# A Minibinder Against Bacterial SsrA-Binding Protein

The surface of SsrA-binding protein covered by this helical, 92-residue minibinder consists of strands bearing aromatic and aliphatic side chains, bordered by charged helices and loops. All structures and outcomes here are computed, and none has been checked by experiment.

Target sequence: MKSISKNRKAWHDYYIEEKVEAGLSLKGSEVKVLRGGHGSVVEGYAIIREGQAWLLNAYIPTLKNASYLNHAERRERRLLLNRKEIEKLDAATRQKGYTLIPLEIYFDDNNRVKVQLGLAKGKANHDKRDSEKEKDAKKEAQRAMRR

Starting binder: MESFEKLSDEELRKVISQALAQYAKEIGEDGKFPSAAKIVEKFPRSTLLRILLHLRYLQKQEKEGKISAVRAANAFSHVITVKVNRYLEENQ

Co-folded model of the target and the binder:
Amino acid sequence: MKSISKNRKAWHDYYIEEKVEAGLSLKGSEVKVLRGGHGSVVEGYAIIREGQAWLLNAYIPTLKNASYLNHAERRERRLLLNRKEIEKLDAATRQKGYTLIPLEIYFDDNNRVKVQLGLAKGKANHDKRDSEKEKDAKKEAQRAMRR
Amino acid sequence: MESFEKLSDEELRKVISQALAQYAKEIGEDGKFPSAAKIVEKFPRSTLLRILLHLRYLQKQEKEGKISAVRAANAFSHVITVKVNRYLEENQ
Repeated sequence: MKSISKNRKAWHDYYIEEKVEAGLSLKGSEVKVLRGGHGSVVEGYAIIREGQAWLLNAYIPTLKNASYLNHAERRERRLLLNRKEIEKLDAATRQKGYTLIPLEIYFDDNNRVKVQLGLAKGKANHDKRDSEKEKDAKKEAQRAMRR
Repeated sequence: MESFEKLSDEELRKVISQALAQYAKEIGEDGKFPSAAKIVEKFPRSTLLRILLHLRYLQKQEKEGKISAVRAANAFSHVITVKVNRYLEENQ
């Protein structure tokens, strides 16, 4: 296993409720760049669309002198998951506040590119001292005191 | 992309702010996005254009029925969260 990019801030920003390993459909030039240790998933996200999973905004740089053709550096890429996995993630991401984010991209022991996906619920929303949560807790405490 | 490139920074921010309001309502996060909108006002033009690229993509998929409004809102919330948190980290 050779790691290329880890999204360490995801654990800071989100509660990661589940993790699923997916394959990634790549062009040969992209695999070559990833073998060189270049690429980033830190701004990426995934969506389920028409029964398929897509990785968006993942960055795989290209060779410097081909930058025009390399506007596809953040092209959408198909995530390879079985049907049960897609159905589970599809259902989970219909819930409000849930998104699917790449936690890590790596070469596995069979030298294939894999992406670890996290089913993420927004921690930043819950950890920003959200006055609504504090307000609700205060109301419950006040109701208990009146009894 | 081409239509967004002709807009002023203020016009770009207005488009993002309107989308934030719409999607925040969709996922029940109305109180969260006004704070994010204030930080978006400080983003450089390149960041604004990248956000709008994602917005146009998500709105198109939603309009074509390929994703639900909730899924579009969840995804856009993530796009904004990442950019806002990056900005805050760099400016502390």

Each round changes the baseline, the best binder so far, and is compared with it.

## Round 1: I27W+T81A

Binder Ile27 rests against target Lys96, while binder Thr81 grazes target Tyr14. Predicted binding is weaker, and the baseline stays. Trp27 keeps the packing and adds a backbone hydrogen bond to Lys96, and Ala81 remains peripheral, so the contacts do not explain the loss.

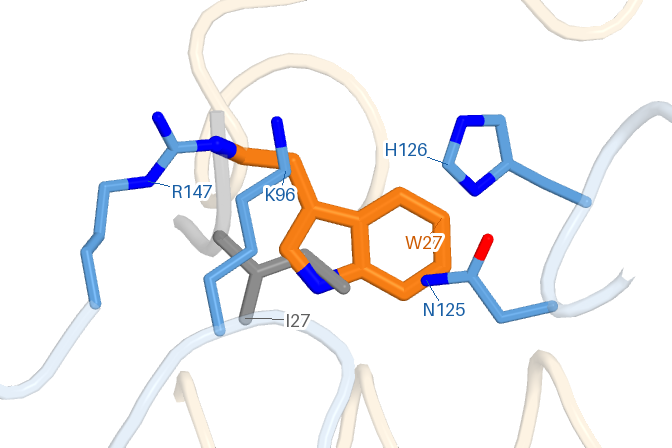
I27W beside target Lys96, Asn125 and His126, with the old side chain gray, the new one orange and target residues blue. These views use one predicted model apiece and draw its polar contacts as dashes; some don't hold up in repeat predictions, and the text doesn't count them.

## Round 2: E26S+N74Q

Binder Glu26 only brushes target Lys96, whereas binder Asn74 hydrogen-bonds to the target backbone at Thr93, Gln95, Gly97 and Tyr98. The calculation strongly disfavors the pair. Gln74 retains only the Tyr98 bond, and the binder shifts. An amide longer by one methylene probably fits this loop poorly, although Ser26 may contribute.

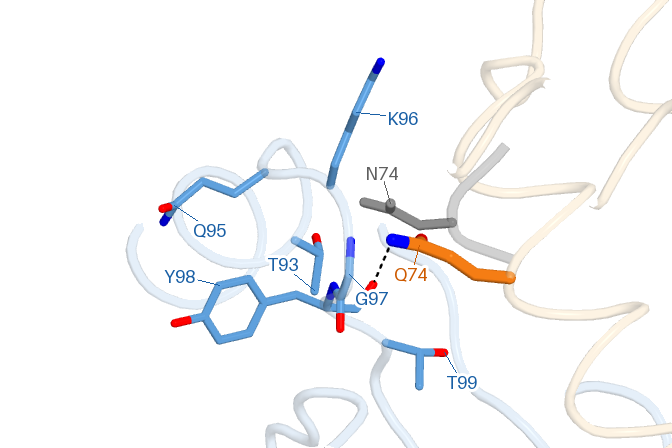
N74Q with the target segment from Gln95 to Thr99, and Thr93.

## Round 3: K32H+I67Y

Binder Lys32 lies at the fringe near target Asn125, and binder Ile67 packs against target Arg49. Predicted binding is much weaker. His32 reaches target Ala124 and Tyr67 adds target Ile47, but binder His54 loses its packing on target Tyr45. The new rings may disturb the central fit.

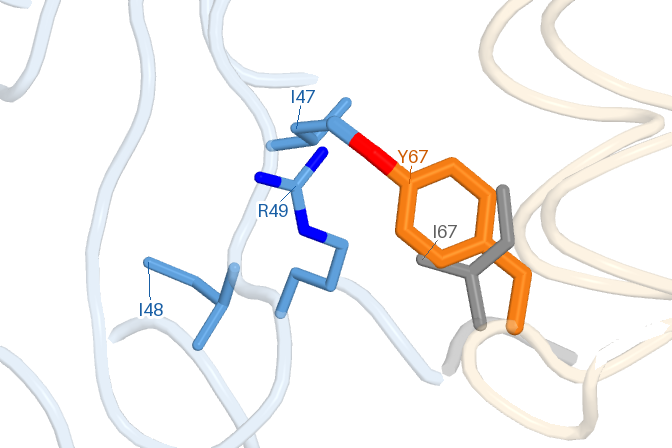
I67Y near target Ile47, Ile48 and Arg49.

## Round 4: A75L+N85D+E89G

Binder Ala75 sits on target Tyr45, binder Asn85 hydrogen-bonds to target Asp13, and binder Glu89 forms a salt bridge with target Lys9. Predicted binding is essentially unchanged, so the baseline holds. Leu75 extends to target Ile47 and Asp85 contacts Lys9, perhaps offsetting the lost bridge and the repulsion between Asp85 and Asp13.

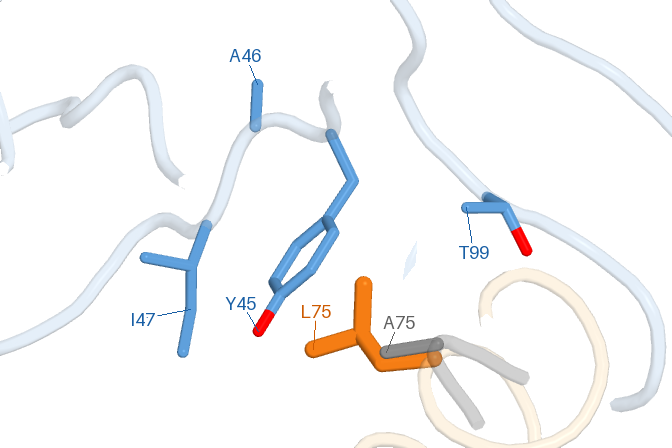
A75L beside target Tyr45 and Ile47.

## Round 5: Y57E+R71Q

Binder Tyr57 packs on target Leu56 and hydrogen-bonds to target Arg49 and Glu76. Binder Arg71 forms a salt bridge with target Asp90 but lies near the like-charged target Arg94. The calculation shows no clear preference, and neither change is kept. Glu57 gives up the tyrosine's contacts and faces Glu76, while Gln71 hydrogen-bonds to Asp90 and packs on Arg94. A loss and a gain may cancel.

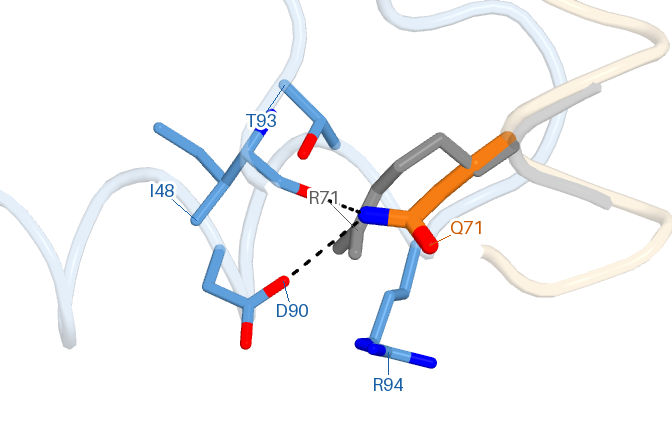
R71Q among target Asp90, Thr93 and Arg94.

## Round 6: E26D+K32A+E89L

Binder Glu26 and Lys32 skim target Lys96 and Asn125, respectively, and binder Glu89 pairs with target Lys9. This set is disfavored by the calculation. None of the replacements holds a steady target contact. Losing the salt bridge may matter, though round 4 tolerates that loss alongside other changes.

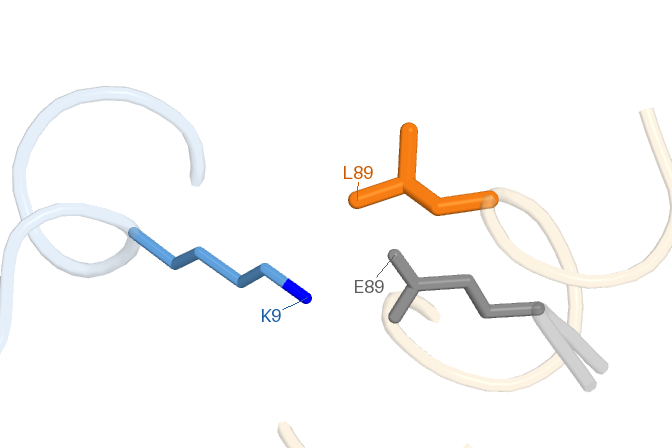
E89L near target Lys9.

## Round 7: Y57L+N74G+N85Q

Binder Tyr57 links target Arg49 and Glu76, binder Asn74 bonds to the target backbone around Gly97, and binder Asn85 bonds to target Asp13. Predicted binding becomes far weaker. All those hydrogen bonds disappear and the binder moves, leaving Gly74 with a backbone bond to target Thr99. As in round 2, losing Asn74 is a likely cause, but it is not isolated.

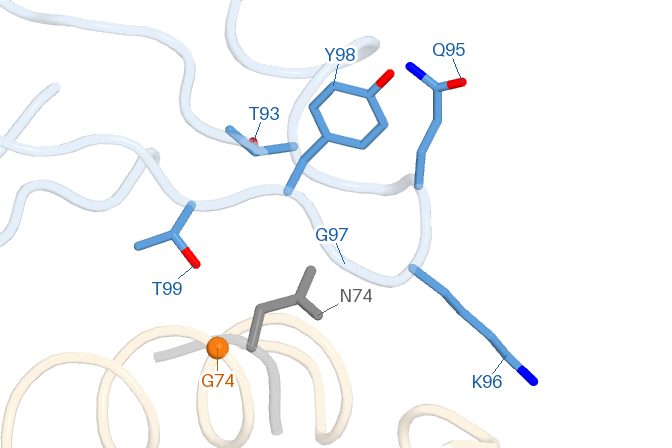
N74G with target Thr93, Gln95, Gly97 and Tyr98.

## Round 8: Q61Y

Binder Gln61 packs against target Arg49. With tyrosine here, predicted binding is stronger, and Q61Y enters the baseline. Tyr61 both packs on and hydrogen-bonds to Arg49, and the binder repositions, with its Lys66 forming a salt bridge to target Glu50. An aromatic ring offers arginine a broad, electron-rich face, which plausibly helps.

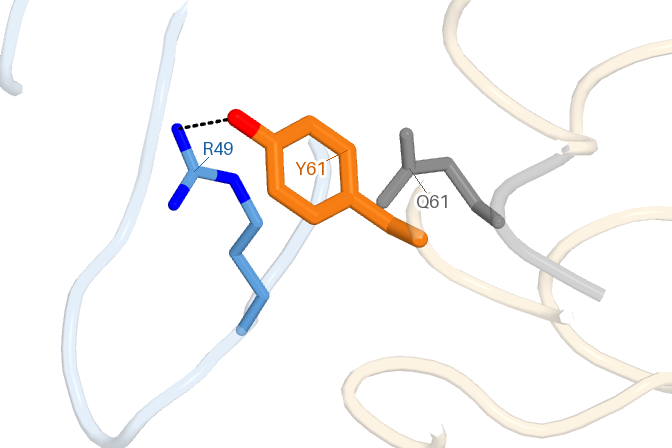
Q61Y beside target Arg49.

## Round 9: R71Q+N85R

Binder Arg71 still pairs with target Asp90 close to target Arg94, and binder Asn85 hydrogen-bonds to target Asp13. The calculation favors the combination, and both changes are carried forward. Gln71 hydrogen-bonds to target Asp90 and Thr93 and packs on Arg94, while Arg85 forms a salt bridge with Asp13 and reaches target Lys9 and His12. Relieved repulsion and the new ion pair may both help. The binder shifts again, and its Tyr61 loses the hydrogen bond to target Arg49.

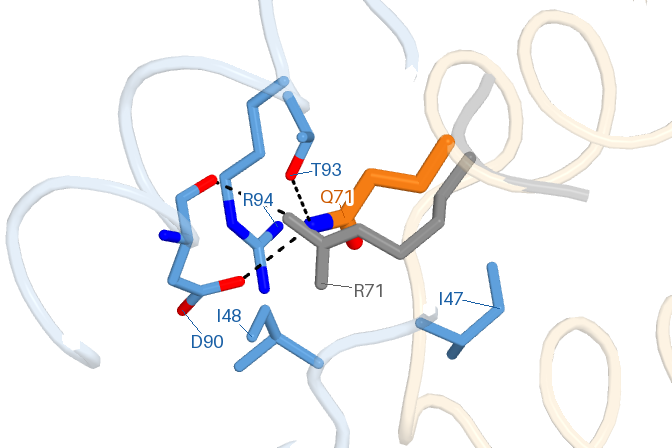
R71Q with target Ile47, Asp90, Thr93 and Arg94.

## Round 10: Q71Y

Binder Gln71 bonds to target Asp90 and Thr93 and leans on target Arg94. Tyrosine in its place gives weaker predicted binding, so glutamine stays. Tyr71 packs on target Ile47 and Thr93 and bonds to the backbone of target Ala46. These contacts apparently cannot replace the compact amide's hydrogen bonds.

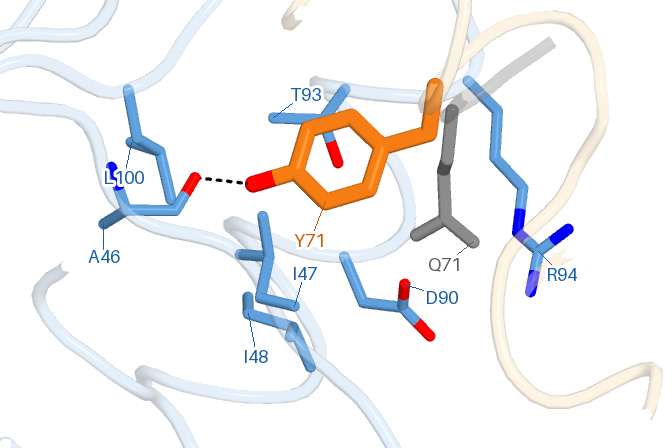
Q71Y among target Ala46, Ile47, Asp90 and Thr93.

## Round 11: E26V+G31K+H78A

Binder Glu26 and Gly31 lightly touch target Lys96 and Asn125, respectively. Binder His78 hydrogen-bonds to target Tyr14 and the Gly44 backbone, and packs among target Tyr14, Tyr45, Thr99 and Ile101. Predicted binding is stronger, and all three changes join the baseline.

Val26 and Ala78 make only glancing contacts, and Lys31 makes no steady one. Elsewhere, binder Lys32, Arg50 and Arg86 gain packing on target Ala124, Arg74 and Glu43, respectively. Removing histidine's bulk may let the binder settle, but no change can be credited individually.

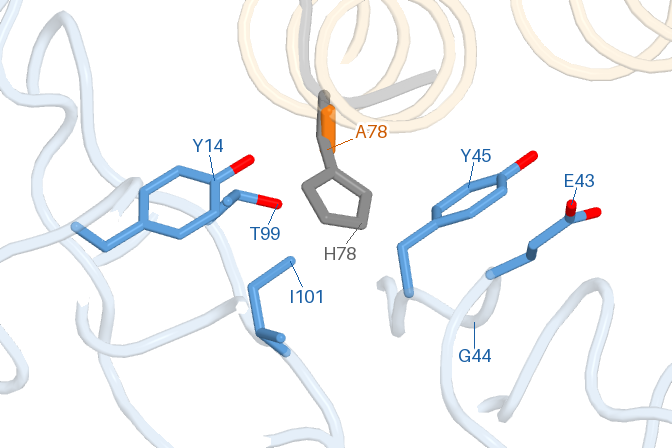
H78A amid target Tyr14, Tyr45, Thr99 and Ile101.

## Round 12: I27L+H54E

Binder Ile27 contacts target Lys96, and binder His54 packs on and hydrogen-bonds to target Tyr45 and Asn57. Predicted binding hardly moves, and the baseline is retained. Leu27 preserves the Lys96 contact, and Glu54 keeps all but the hydrogen bond to Asn57, suggesting that both are adequate substitutes.

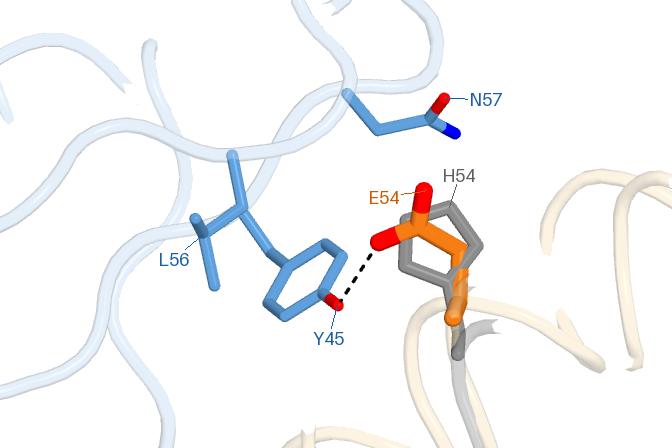
H54E beside target Tyr45 and Asn57.

## Round 13: H54E

Binder His54, lying against target Tyr45 and Asn57, now changes alone. The calculation is again indifferent, and histidine remains. Glu54 packs on both residues and bonds to Tyr45, so neither the ring nor the Asn57 bond seems essential.

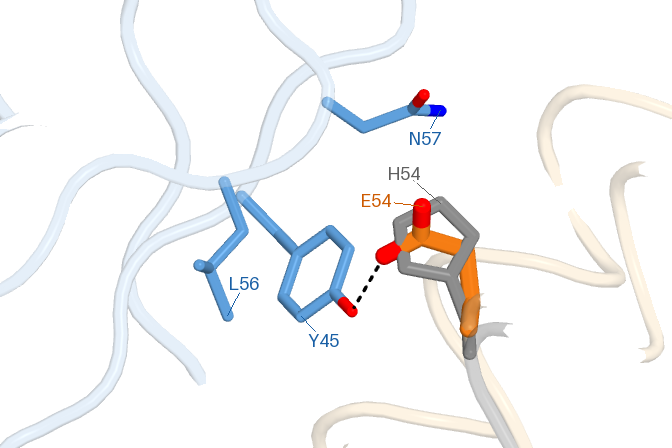
H54E with target Tyr45, Leu56 and Asn57.

## Round 14: R85Y+R86K

Binder Arg85 and Arg86 form salt bridges with target Asp13 and Glu43, respectively. Replacing them is disfavored by the calculation. Lys86 keeps its bridge but loses packing on Glu43, while Tyr85 only packs on target Lys9. The missing ion pair with Asp13 is a plausible cost.

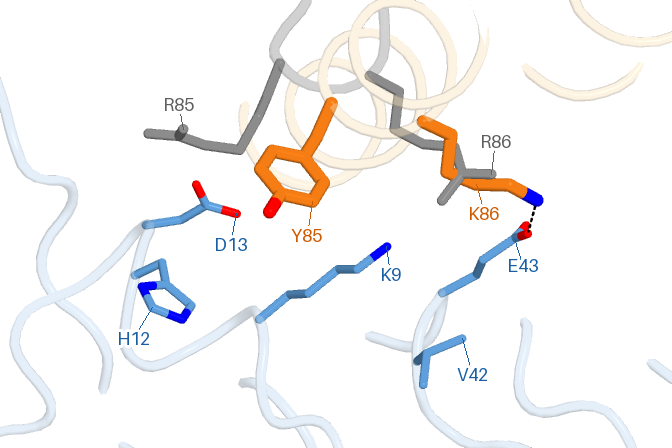
R85Y+R86K near target Lys9, Asp13 and Glu43.

## Round 15: Y57H+V79S

Binder Tyr57 packs on target Ile47 and Leu56 and bonds to target Arg49 and Glu76, while binder Val79 rests on target Tyr45. Predicted binding is much weaker. His57 scarcely reaches Glu76, Ser79 sets a polar group against Tyr45, and binder Lys83 loses its bridge to target Glu43. Reduced hydrophobic cover may be responsible. Since round 5 tolerates losing Tyr57, the change at position 79 could matter considerably.

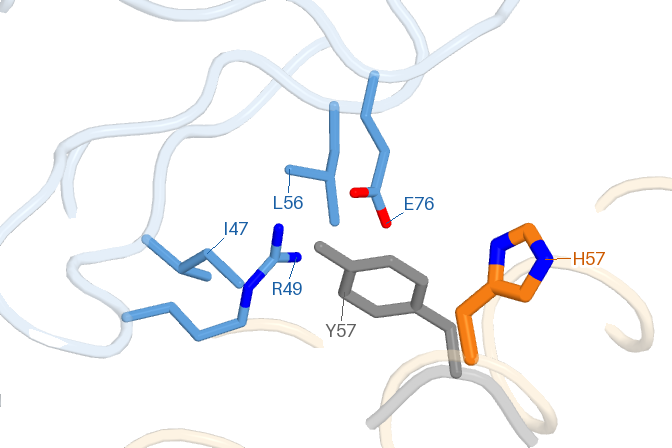
Y57H among target Ile47, Arg49, Leu56 and Glu76.

## Round 16: I67V+R86H

Binder Ile67 packs on target Arg49, and binder Arg86 pairs with target Glu43. Predicted binding stays about level, leaving the baseline in place. Val67 only skims Arg49, and His86 packs on and hydrogen-bonds to Glu43. These sites appear to tolerate a smaller aliphatic group and a polar substitute.

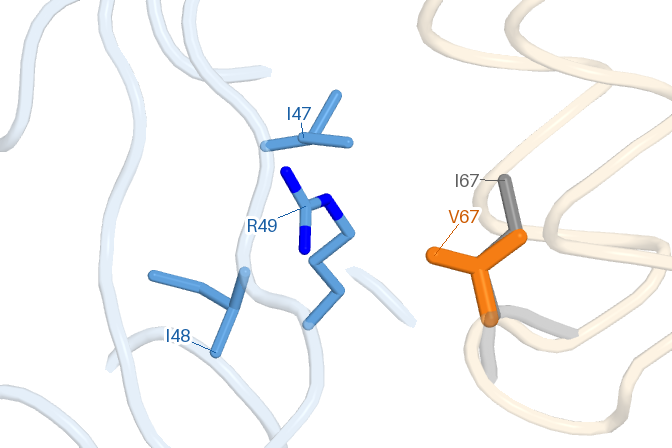
I67V near target Ile47, Ile48 and Arg49.

## Round 17: M1Q+Q71E

Binder Met1 grazes target His71, and binder Gln71 hydrogen-bonds to target Asp90 and Thr93. The calculation disfavors this pair, and it is dropped. Gln1 has no steady contact. Glu71 gains a salt bridge with target Arg94 but loses the hydrogen bonds and faces the negative Asp90, probably the greater cost.

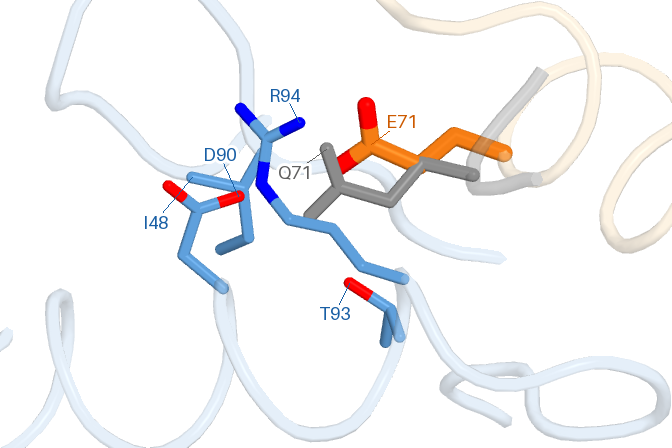
Q71E between target Asp90, Thr93 and Arg94.

## What the predictions favor

The best design comes from round 11 and carries E26V+G31K+Q61Y+R71Q+H78A+N85R. Its modelled interface is confident, and its predicted binding is much stronger than that of the starting binder.

Final binder: MESFEKLSDEELRKVISQALAQYAKVIGEDKKFPSAAKIVEKFPRSTLLRILLHLRYLQKYEKEGKISAVQAANAFSAVITVKVRRYLEENQ

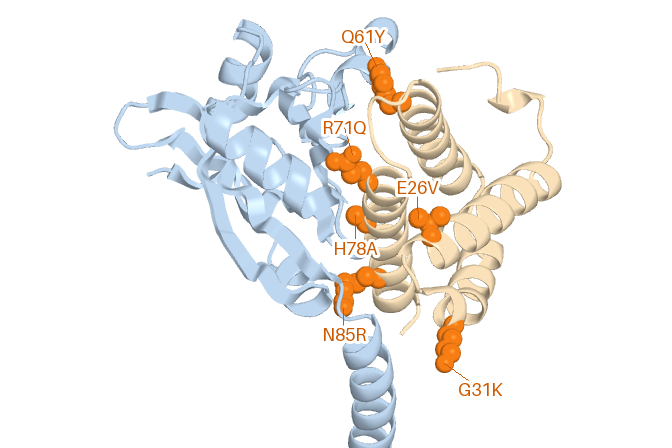
The final complex, with the target pale blue, the binder pale orange and side chains that differ from the start as orange spheres.

The predictions favor asparagine at binder position 74, where its short amide meets the target backbone from Thr93 to Tyr98. At binder position 71, they favor neutral glutamine between the opposite charges of target Asp90 and Arg94, rather than tyrosine or glutamate. Tyrosine at binder position 61, against target Arg49, is the only gain traced to a single change.

Around target Tyr45, the favored arrangement has nonpolar binder residues at 75 and 79, histidine or glutamate at 54, and room for alanine at 78, with binder Tyr57 covering nearby target Ile47 and Leu56. At the charged edge, it pairs binder Arg85 with target Asp13, binder Lys83 and Arg86 with target Glu43, and binder Glu89 with target Lys9.

The calculations argue most against lengthening or removing the side chain of binder Asn74, introducing rings at binder positions 32 and 67 together, and combining a shorter residue at 57 with a polar one at 79. Each of these warnings rests on combined changes.